Scientist: The target is the ribonuclease P protein component from Bacteroidota: MTLFSFPKNQRLKGKKKIESIFSSGKNFFAFPLKAIYTVDEILDGQSTISAMFVVPKKKIRKAVTRNLMRRRMREAFRLNKHSLIEGCKMRGKQVSVVFVFASTDVAKFDTITTATLKILKDIAKNLSSSGI

The starting binder is a 66-residue minibinder: DDENEISDRFNAYFGGDEFDAEVVSDKPISEEELKTMIASGFRLLLKDSGKESEFDLNKVKFEPIQ

Structure prediction before any mutation:
């Protein structure tokens, strides 16, 4: 995906989709991470899980440190995602999850991993109730 | 890295808020899904300052990161 501005025609679709997510998305906090996720029926050609790792500048001012936190979040997810992927495939579900770093302090990989596991467990609990 | 993984990195900006982000998936994601995920990230940032109602996806700026 490259740098882009949203075309005029997609503005209305984006607004409606955003409002639906805010009304139907689930939040979960496991220090030092916040997560927002949705569970939907999977459609042809969709990824089973799409994950985004967010490090806000107001939380971590230095770019090198933000990059370190992002890499730790991505790696923790990569190492632990497979059980959730299997659960989604068994149920015909698709998950979009956004992980947000919510601390002003550097977090160790083990700390991030523990939080990631809690978030993945919460998502897994909601796979059967995702008819929202 | 997972060989099936597709990854894109970018900075996103709205108002006085900005974040670094990376999105990963095993298949291309739609522009609509990407917009949705970005909006979710800003929802959390704006909620902390009570400005969530001011969010407008059409005013978000993105910059790719290599």
């Amino acid at each position: 995906m490259t740098l882009f501005s949203f075309p005029k025609n997609q503005r209305l679709k984006g607004k409606k989709k955003i409002e639906s997510i805010f009304s139907s998305g689930k939040n979960f906090f496991a220090f030092p991470l916040k997560a927002i996720y949705t569970v939907d029926e999977i459609l042809d050609g969709q990824s089973t899980i799409s994950a985004m790792f967010v490090v806000p500048k107001k939380k971590i001012r230095k770019a090198v440190t933000r990059n370190l936190m992002r890499r730790r979040m991505r790696e923790a997810f990569r190492l632990n995602k497979h059980s959730l992927i299997e659960g989604c495939k068994m149920r015909g579900k698709q998950v979009s999850v956004v992980f947000v770093f919510a601390s002003t302090d550097v977090a160790k990989f083990d700390t991030i991993t523990t939080a990631t596991l809690k978030i993945l467990k919460d998502i897994a609990k909601n796979l059967s109730s995702s008819g929202i | 890295d997972d060989e099936n993984e597709i990854s894109d990195r970018f900075n996103a900006y709205f108002g006085g808020d900005e974040f670094d982000a990376e999105v990963v998936s095993d298949k291309p994601i739609s522009e609509e899904e990407l917009k949705t995920m970005i909006a979710s990230g800003f929802r959390l940032l704006l909620k902390d300052s009570g400005k969530e109602s001011e969010f407008d996806l059409n005013k978000v700026k993105f910059e790719p990161i290599q």

Where does it sit?

Colleague: The structures and binding outcomes here are all computed predictions, not measurements. The binder's second strand pairs with the target strand running from A51 to V55, and its acidic side chains reach target K57, K58, R66, R70 and R74. The binder's helix covers a hydrophobic patch that includes target F22, I36, M52 and V98.

Scientist: Taking that binder as the current lead, what does E22Y/K35E/R43M/F55L do?

Colleague: The predicted effect is strongly negative. Binder E22, on the pairing strand, forms salt bridges with target R70 and R74. Tyrosine keeps the backbone pairing and hydrogen-bonds to R74, but has no charge to offer. The helix also loses its hydrogen bond from K35 to target Q10, so the blame may be shared.

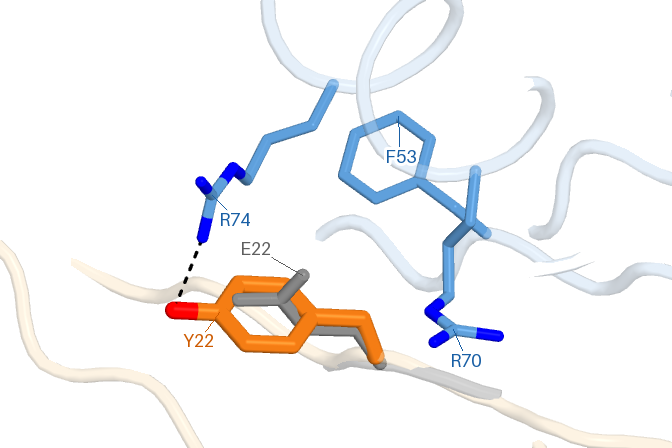
E22Y near target F53, R70 and R74, with the old side chain gray, the new one orange and target residues blue. Dashes in these pictures mark polar contacts in a single prediction; the text goes by what most predictions agree on, which may be fewer bonds.

Scientist: And D1S/E33A/I38L/N58L?

Colleague: Its predicted effect is strongly negative, with no reliable placement on the target. In the lead, binder D1 forms a salt bridge with target R74, and E33 hydrogen-bonds to target S50 and S96. Serine and alanine cannot reproduce those respective roles, though the cause remains uncertain.

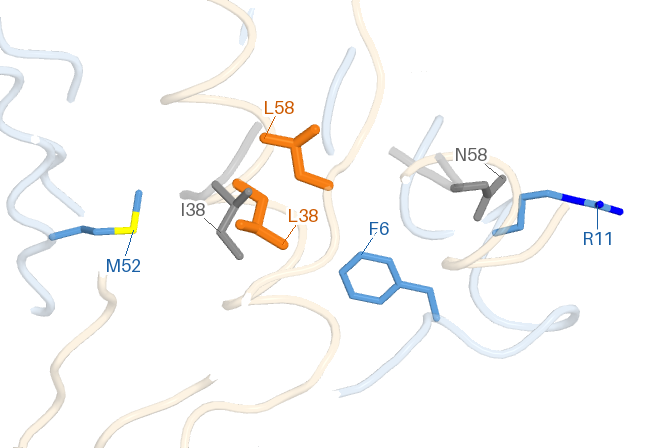
N58L and I38L on the lead's pose, with target F6, R11 and M52.

Scientist: What about V23L/V24I/S40A?

Colleague: The predicted effect is neutral, so the lead stays. On the binder's strand, L23 rests on target M52 as valine does, and I24 keeps the backbone pairing with target A51. On the helix, A40 still meets target I36. These modest swaps seem to do much the same jobs.

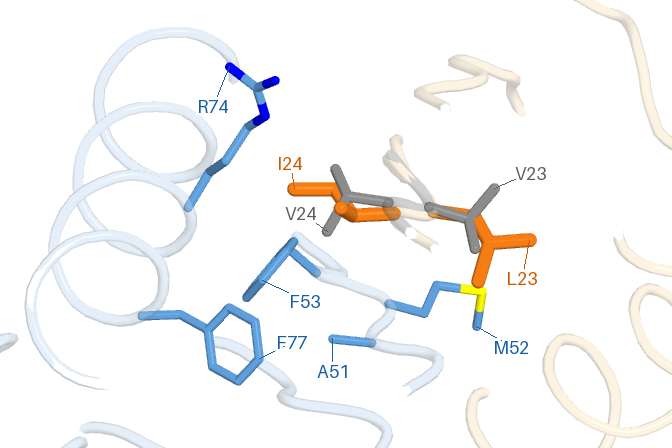
V24I and V23L beside target A51, M52, F53, R74 and F77.

Scientist: How does V23L/T36K/R43Y fare?

Colleague: Here the predicted effect is positive, and this candidate becomes the current lead. Binder L23 stays against target M52, while K36 keeps target I21 but lets go of K17. Y43 replaces arginine against target F22, where an aromatic ring may be the better partner. Binder D48 also gains a salt bridge to target K59. No single mutation can take the credit.

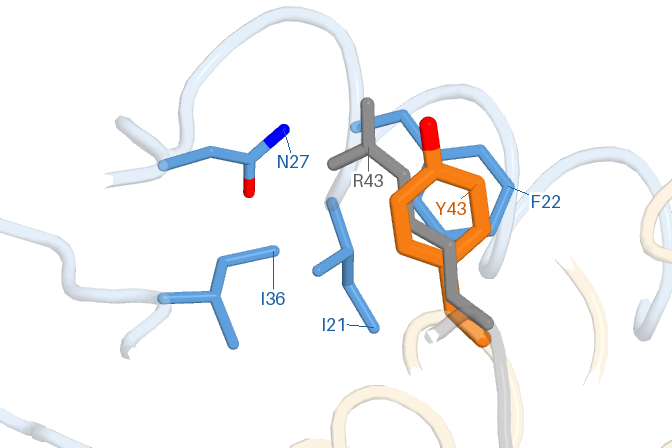
R43Y with target I21, F22, N27 and I36.

Scientist: Suppose that lead gets G16D/M37R/Y43R.

Colleague: The effect is predicted to be strongly negative, and the binder sits differently. Its M37 nestles against target M52 and V98, whereas arginine turns toward S47, Q94 and S96. A charge probably suits that hydrophobic pocket poorly. Binder R43 also loses target F22, and position 16 has no stable contact either way.

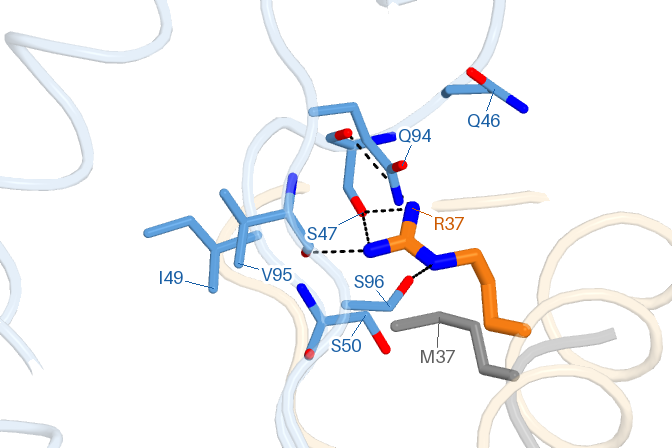
M37R, overlaid on the candidate's pose, with target S47, S50, Q94 and S96.

Scientist: And F19M/M37Y/D48E?

Colleague: The predicted effect is neutral, with a shifted pose and no change of lead. Binder Y37 keeps target M52 and V98, reaches F22, and hydrogen-bonds to S50 and S96. E48 adds a salt bridge to target K58. However, binder M19 lacks phenylalanine's contact with target P56, so gains and losses may cancel.

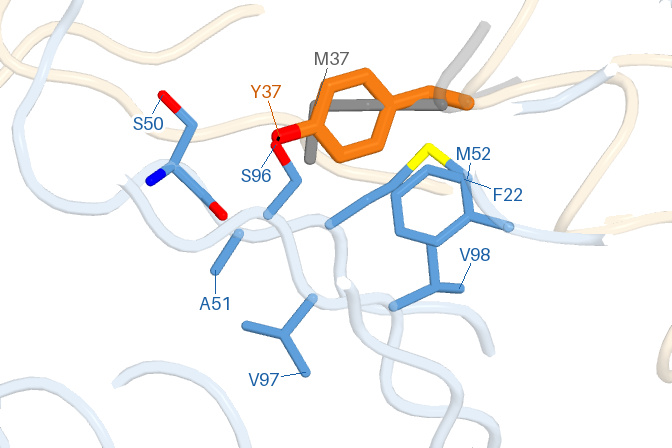
M37Y among target F22, S50, M52, S96 and V98.

Scientist: What happens with L44K/F55N/N58D?

Colleague: A strongly negative effect is predicted, and the complex has no dependable pose. In the lead, helix residue L44 lies against target K34, A35, I36 and V100, and loop residue F55 against target I18. Making both polar plausibly costs hydrophobic burial, and lysine would bring a like charge near target K34.

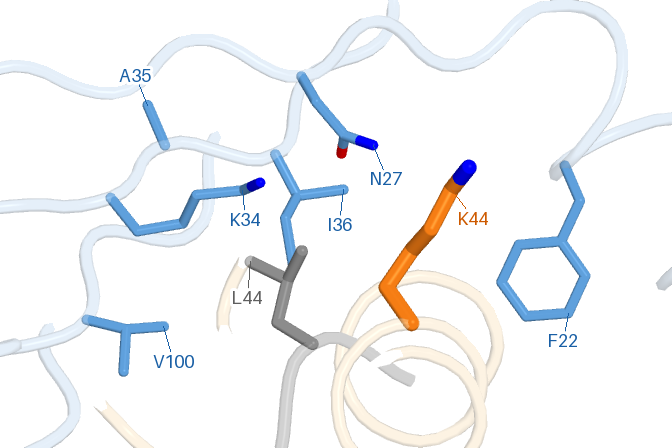
L44K near target K34, A35, I36 and V100.

Scientist: How about K36T/S40I/Y43L/N58D?

Colleague: The predicted effect is strongly negative. Binder D58 gains a salt bridge to target R11, I40 presses on target I21 and V98, and L43 meets target I18 and F22. But the pose shifts, T36 loses target I21, and binder D2 loses its salt bridges to target R78 and K81. Local gains can come with distant losses.

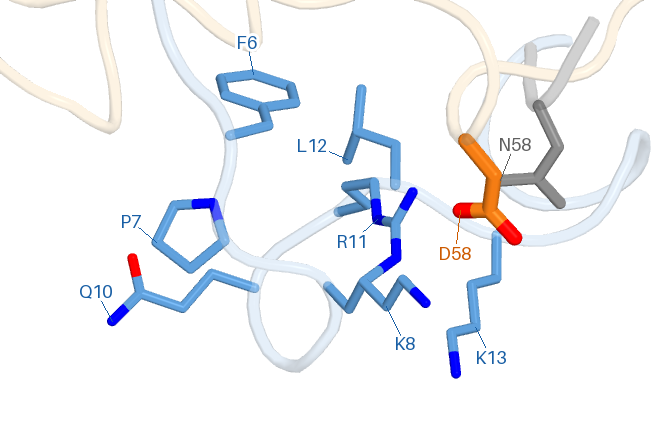
N58D beside target Q10, R11, L12 and K13.

Scientist: What does D20E/E33A/E63Y give?

Colleague: A negative predicted effect, plain but not drastic. Binder E20 preserves the pairing with target V55 and the salt bridge to R66. A33 gives up the hydrogen bond to target S96, and Y63 only grazes the target's N-terminus, where glutamate rests on M1 and L3. Those losses may matter more than the longer acid.

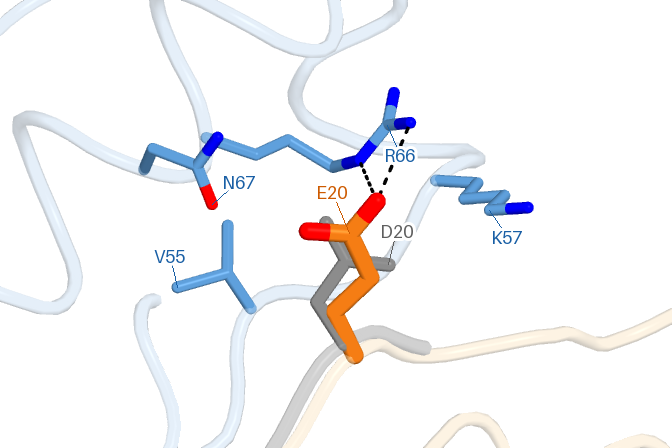
D20E with target V55, K57, R66 and N67.

Scientist: And K27E/K35R/F55E?

Colleague: Strongly negative is the predicted effect, and no pose can be trusted. In the lead, binder K27 lies along the target's G45 to S47 loop, K35 contacts target F6 and Q10, and F55 covers target I18. A carboxylate beside isoleucine is one possible problem, and the charge reversal at 27 another.

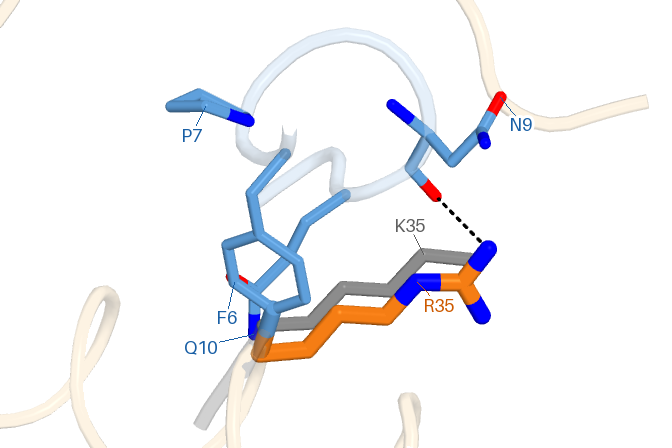
K35R near target F6, P7, N9 and Q10.

Scientist: What about R9E/K36N/Y43I/D56Q?

Colleague: The predicted effect is strongly negative, leaving the binder's placement unresolved. Binder R9 sits close to target R70, so reversing its charge looks attractive. Yet that arginine also packs against R70 and hydrogen-bonds to target N67. The candidate removes the Y43 ring from target F22 as well, so the charge reversal cannot be judged alone.

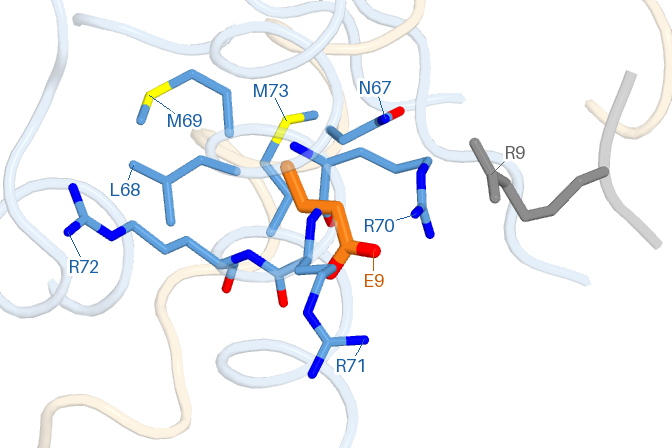
R9E on the lead's pose, with target N67, R70 and R71.

Scientist: How does K27S/K36W/M37Q/N58W do?

Colleague: Its effect is predicted to be strongly negative. Binder W36 spreads over target F6, G14, K17 and I18, but Q37 trades methionine's packing on target M52 and V98 for a hydrogen bond to S50. As with arginine, leaving that pocket may be costly. Binder W58 also loses asparagine's hydrogen bonds to the target backbone.

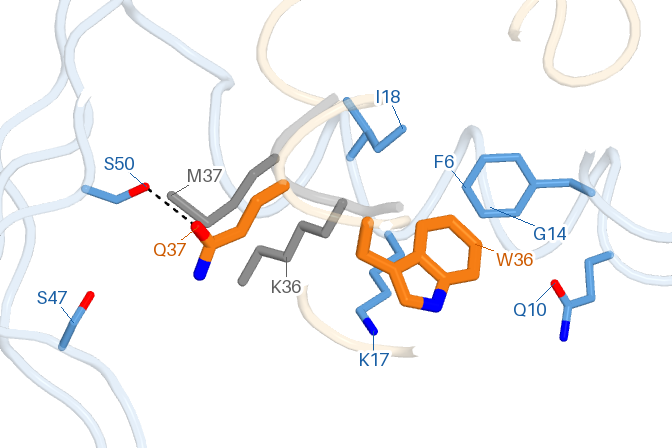
M37Q and K36W, overlaid on the candidate's pose, with target F6, K17, I18 and S50.

Scientist: And F10V/M37Y/F55L/L57I?

Colleague: The predicted effect is positive, making this the current lead. Binder Y37 covers target M52 and V98 while hydrogen-bonding to S96, apparently suiting both the pocket and its polar rim. The pose shifts, bringing binder A21 against target V54 and L23 against target S50 and A51. Meanwhile V10 loses target M52, and L55 and I57 merely brush target E19. Since M37Y also appears in a neutral candidate, the gain belongs to the combination.

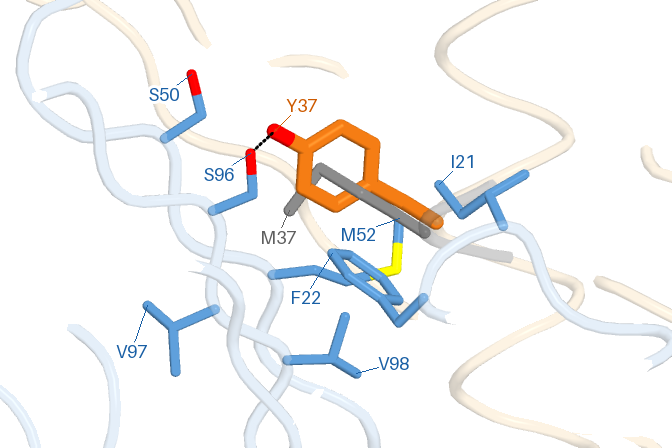
M37Y with target F22, S50, M52, S96 and V98.

Scientist: From there, what does E22V/Y43Q/K47R do?

Colleague: The predicted effect is strongly negative, with no convincing pose. Valine at binder position 22 cannot form salt bridges with target R70 and R74. Glutamine also replaces the Y43 ring, which in this lead rests on target I36. Either loss could contribute.

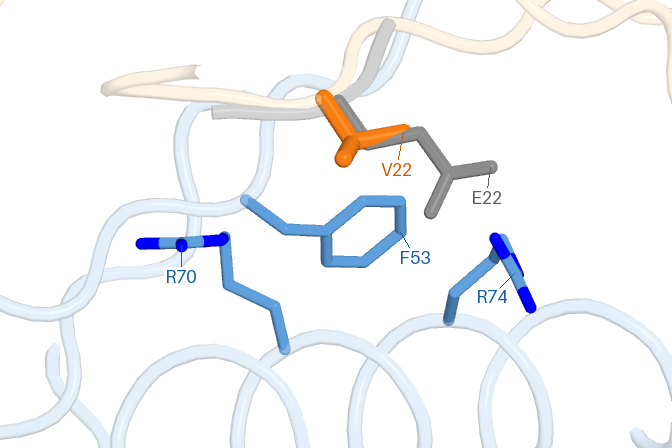
E22V near target F53, R70 and R74.

Scientist: And R9Q/V24M/K27H?

Colleague: This candidate has a strongly negative predicted effect. Binder M24 keeps its backbone pairing and reaches target F77. But Q9 loses the hydrogen bond to target N67, and H27 the backbone bond to target S47. With the pose shifted, binder D26 loses its backbone bond to S47 too, suggesting a looser end to the strand.

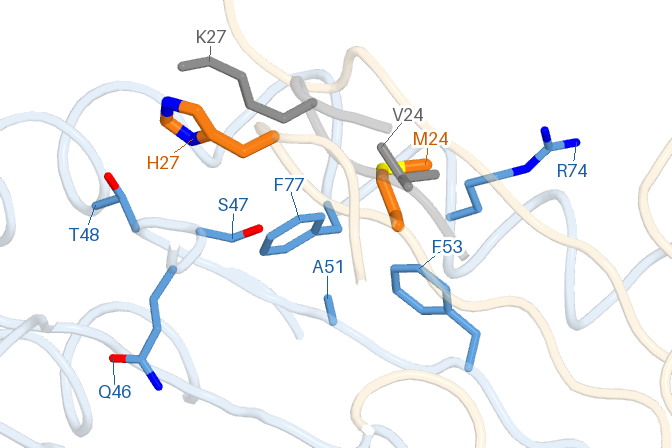
V24M and K27H with target S47, A51, F53, R74 and F77.

Scientist: What of D20M/K36Y/L45Y/I57Y?

Colleague: The effect predicted is strongly negative, and the pose moves. Binder M20 still pairs with target V55 and touches R66, but the salt bridge is gone. Y45 keeps target P56 while losing K58, and binder D48 parts from target K59. A new contact between Y36 and target I18 apparently cannot compensate.

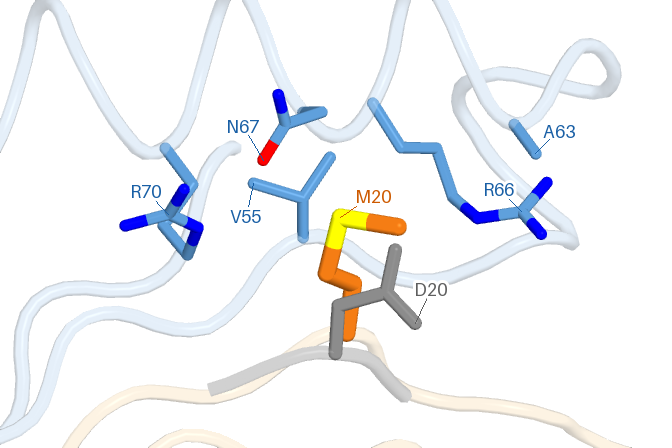
D20M beside target V55, R66, N67 and R70.

Scientist: How does E18D/D26R/D56Y turn out?

Colleague: With a strongly negative predicted effect and no credible placement. Binder E18 and D26 flank the paired stretch, holding target K57 and S47 respectively. The shorter aspartate may reach K57 less well, while arginine replaces a compact hydrogen-bond acceptor with a long cation. Both explanations are tentative.

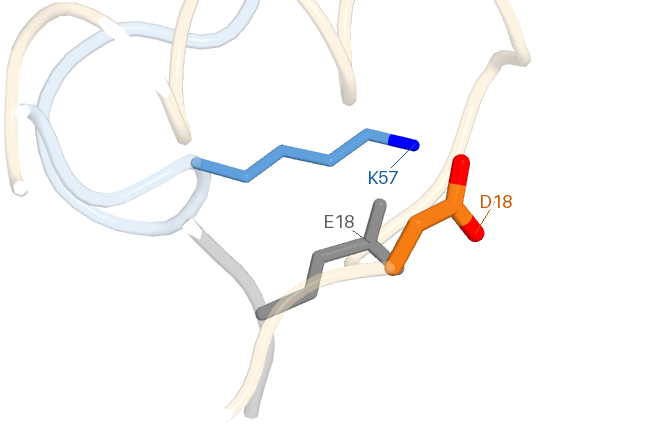
E18D on the lead's pose, with target K57.

Scientist: And D2P/E22L/D26S?

Colleague: The predicted effect is strongly negative, and the pose is again uncertain. Three binder acids go together: D2, which pairs with target K81, E22, which bridges target R70 and R74, and D26 at target S47. Against so basic a surface, the lost charge is a plausible cause.

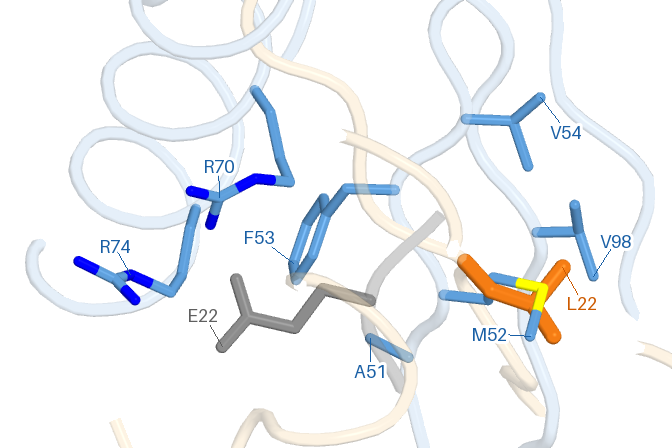
E22L on the lead's pose, with target F53, R70 and R74.

Scientist: What about L23F/K27H/K36L/G41V?

Colleague: A strongly negative effect is predicted. Binder H27 adds hydrogen bonds to target S47, L36 reaches target I18, and V41 meets target V54. However, F23 loses leucine's contacts with target A51 and M52, and as the pose shifts, binder I38 leaves M52 too. Extra bulk at 23 and 41 may crowd the interface's center.

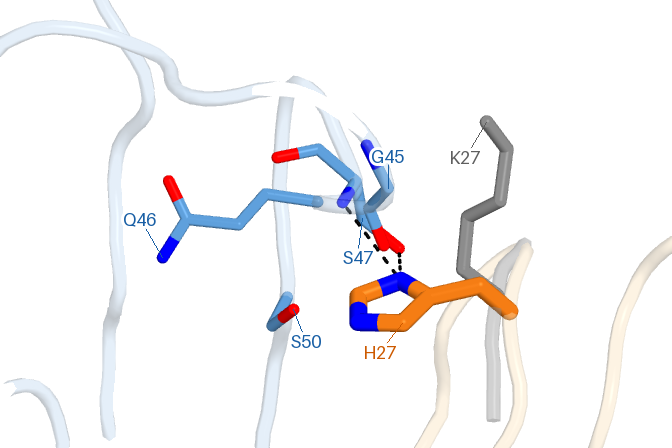
K27H along target G45, Q46, S47 and S50.

Scientist: Which design comes out best overall?

Colleague: The current lead, carrying F10V/V23L/T36K/M37Y/R43Y/F55L/L57I. Its interface is confidently modelled, and it is predicted to bind better than the start.

Its sequence is: DDENEISDRVNAYFGGDEFDAELVSDKPISEEELKKYIASGFYLLLKDSGKESELDINKVKFEPIQ

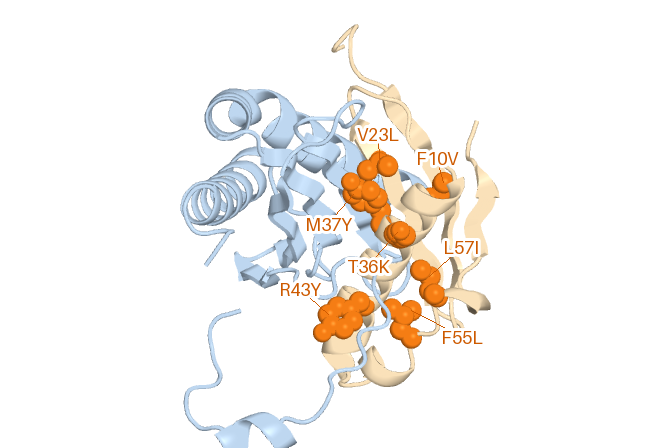
The whole final complex, with the target pale blue, the binder pale orange and side chains that differ from the start as orange spheres.

Scientist: So what does this target want from a binder?

Colleague: The predictions favor a strand that pairs through binder positions 18, 20, 22 and 24, with acids at the first three facing target K57, R66, R70 and R74. Alternating with them, F19, A21 and L23 supply nonpolar packing on target M52, V54 and P56. Binder D26 and K27 hold target S47, and R9 holds target N67.

On the helix, they favor tyrosine or methionine at 37 over target M52 and V98, tyrosine at 43, leucines at 44 and 45, and an acid at 48 for target K34 and K59.

Because mutations come in groups, the warnings are inferences: avoid uncharged replacements at binder positions 20 and 22, arginine or glutamine at 37, a charge at 44, and extra bulk at 23 and 41. New contacts at the edges are not expected to make up for disturbing the paired strand or the packing around target M52.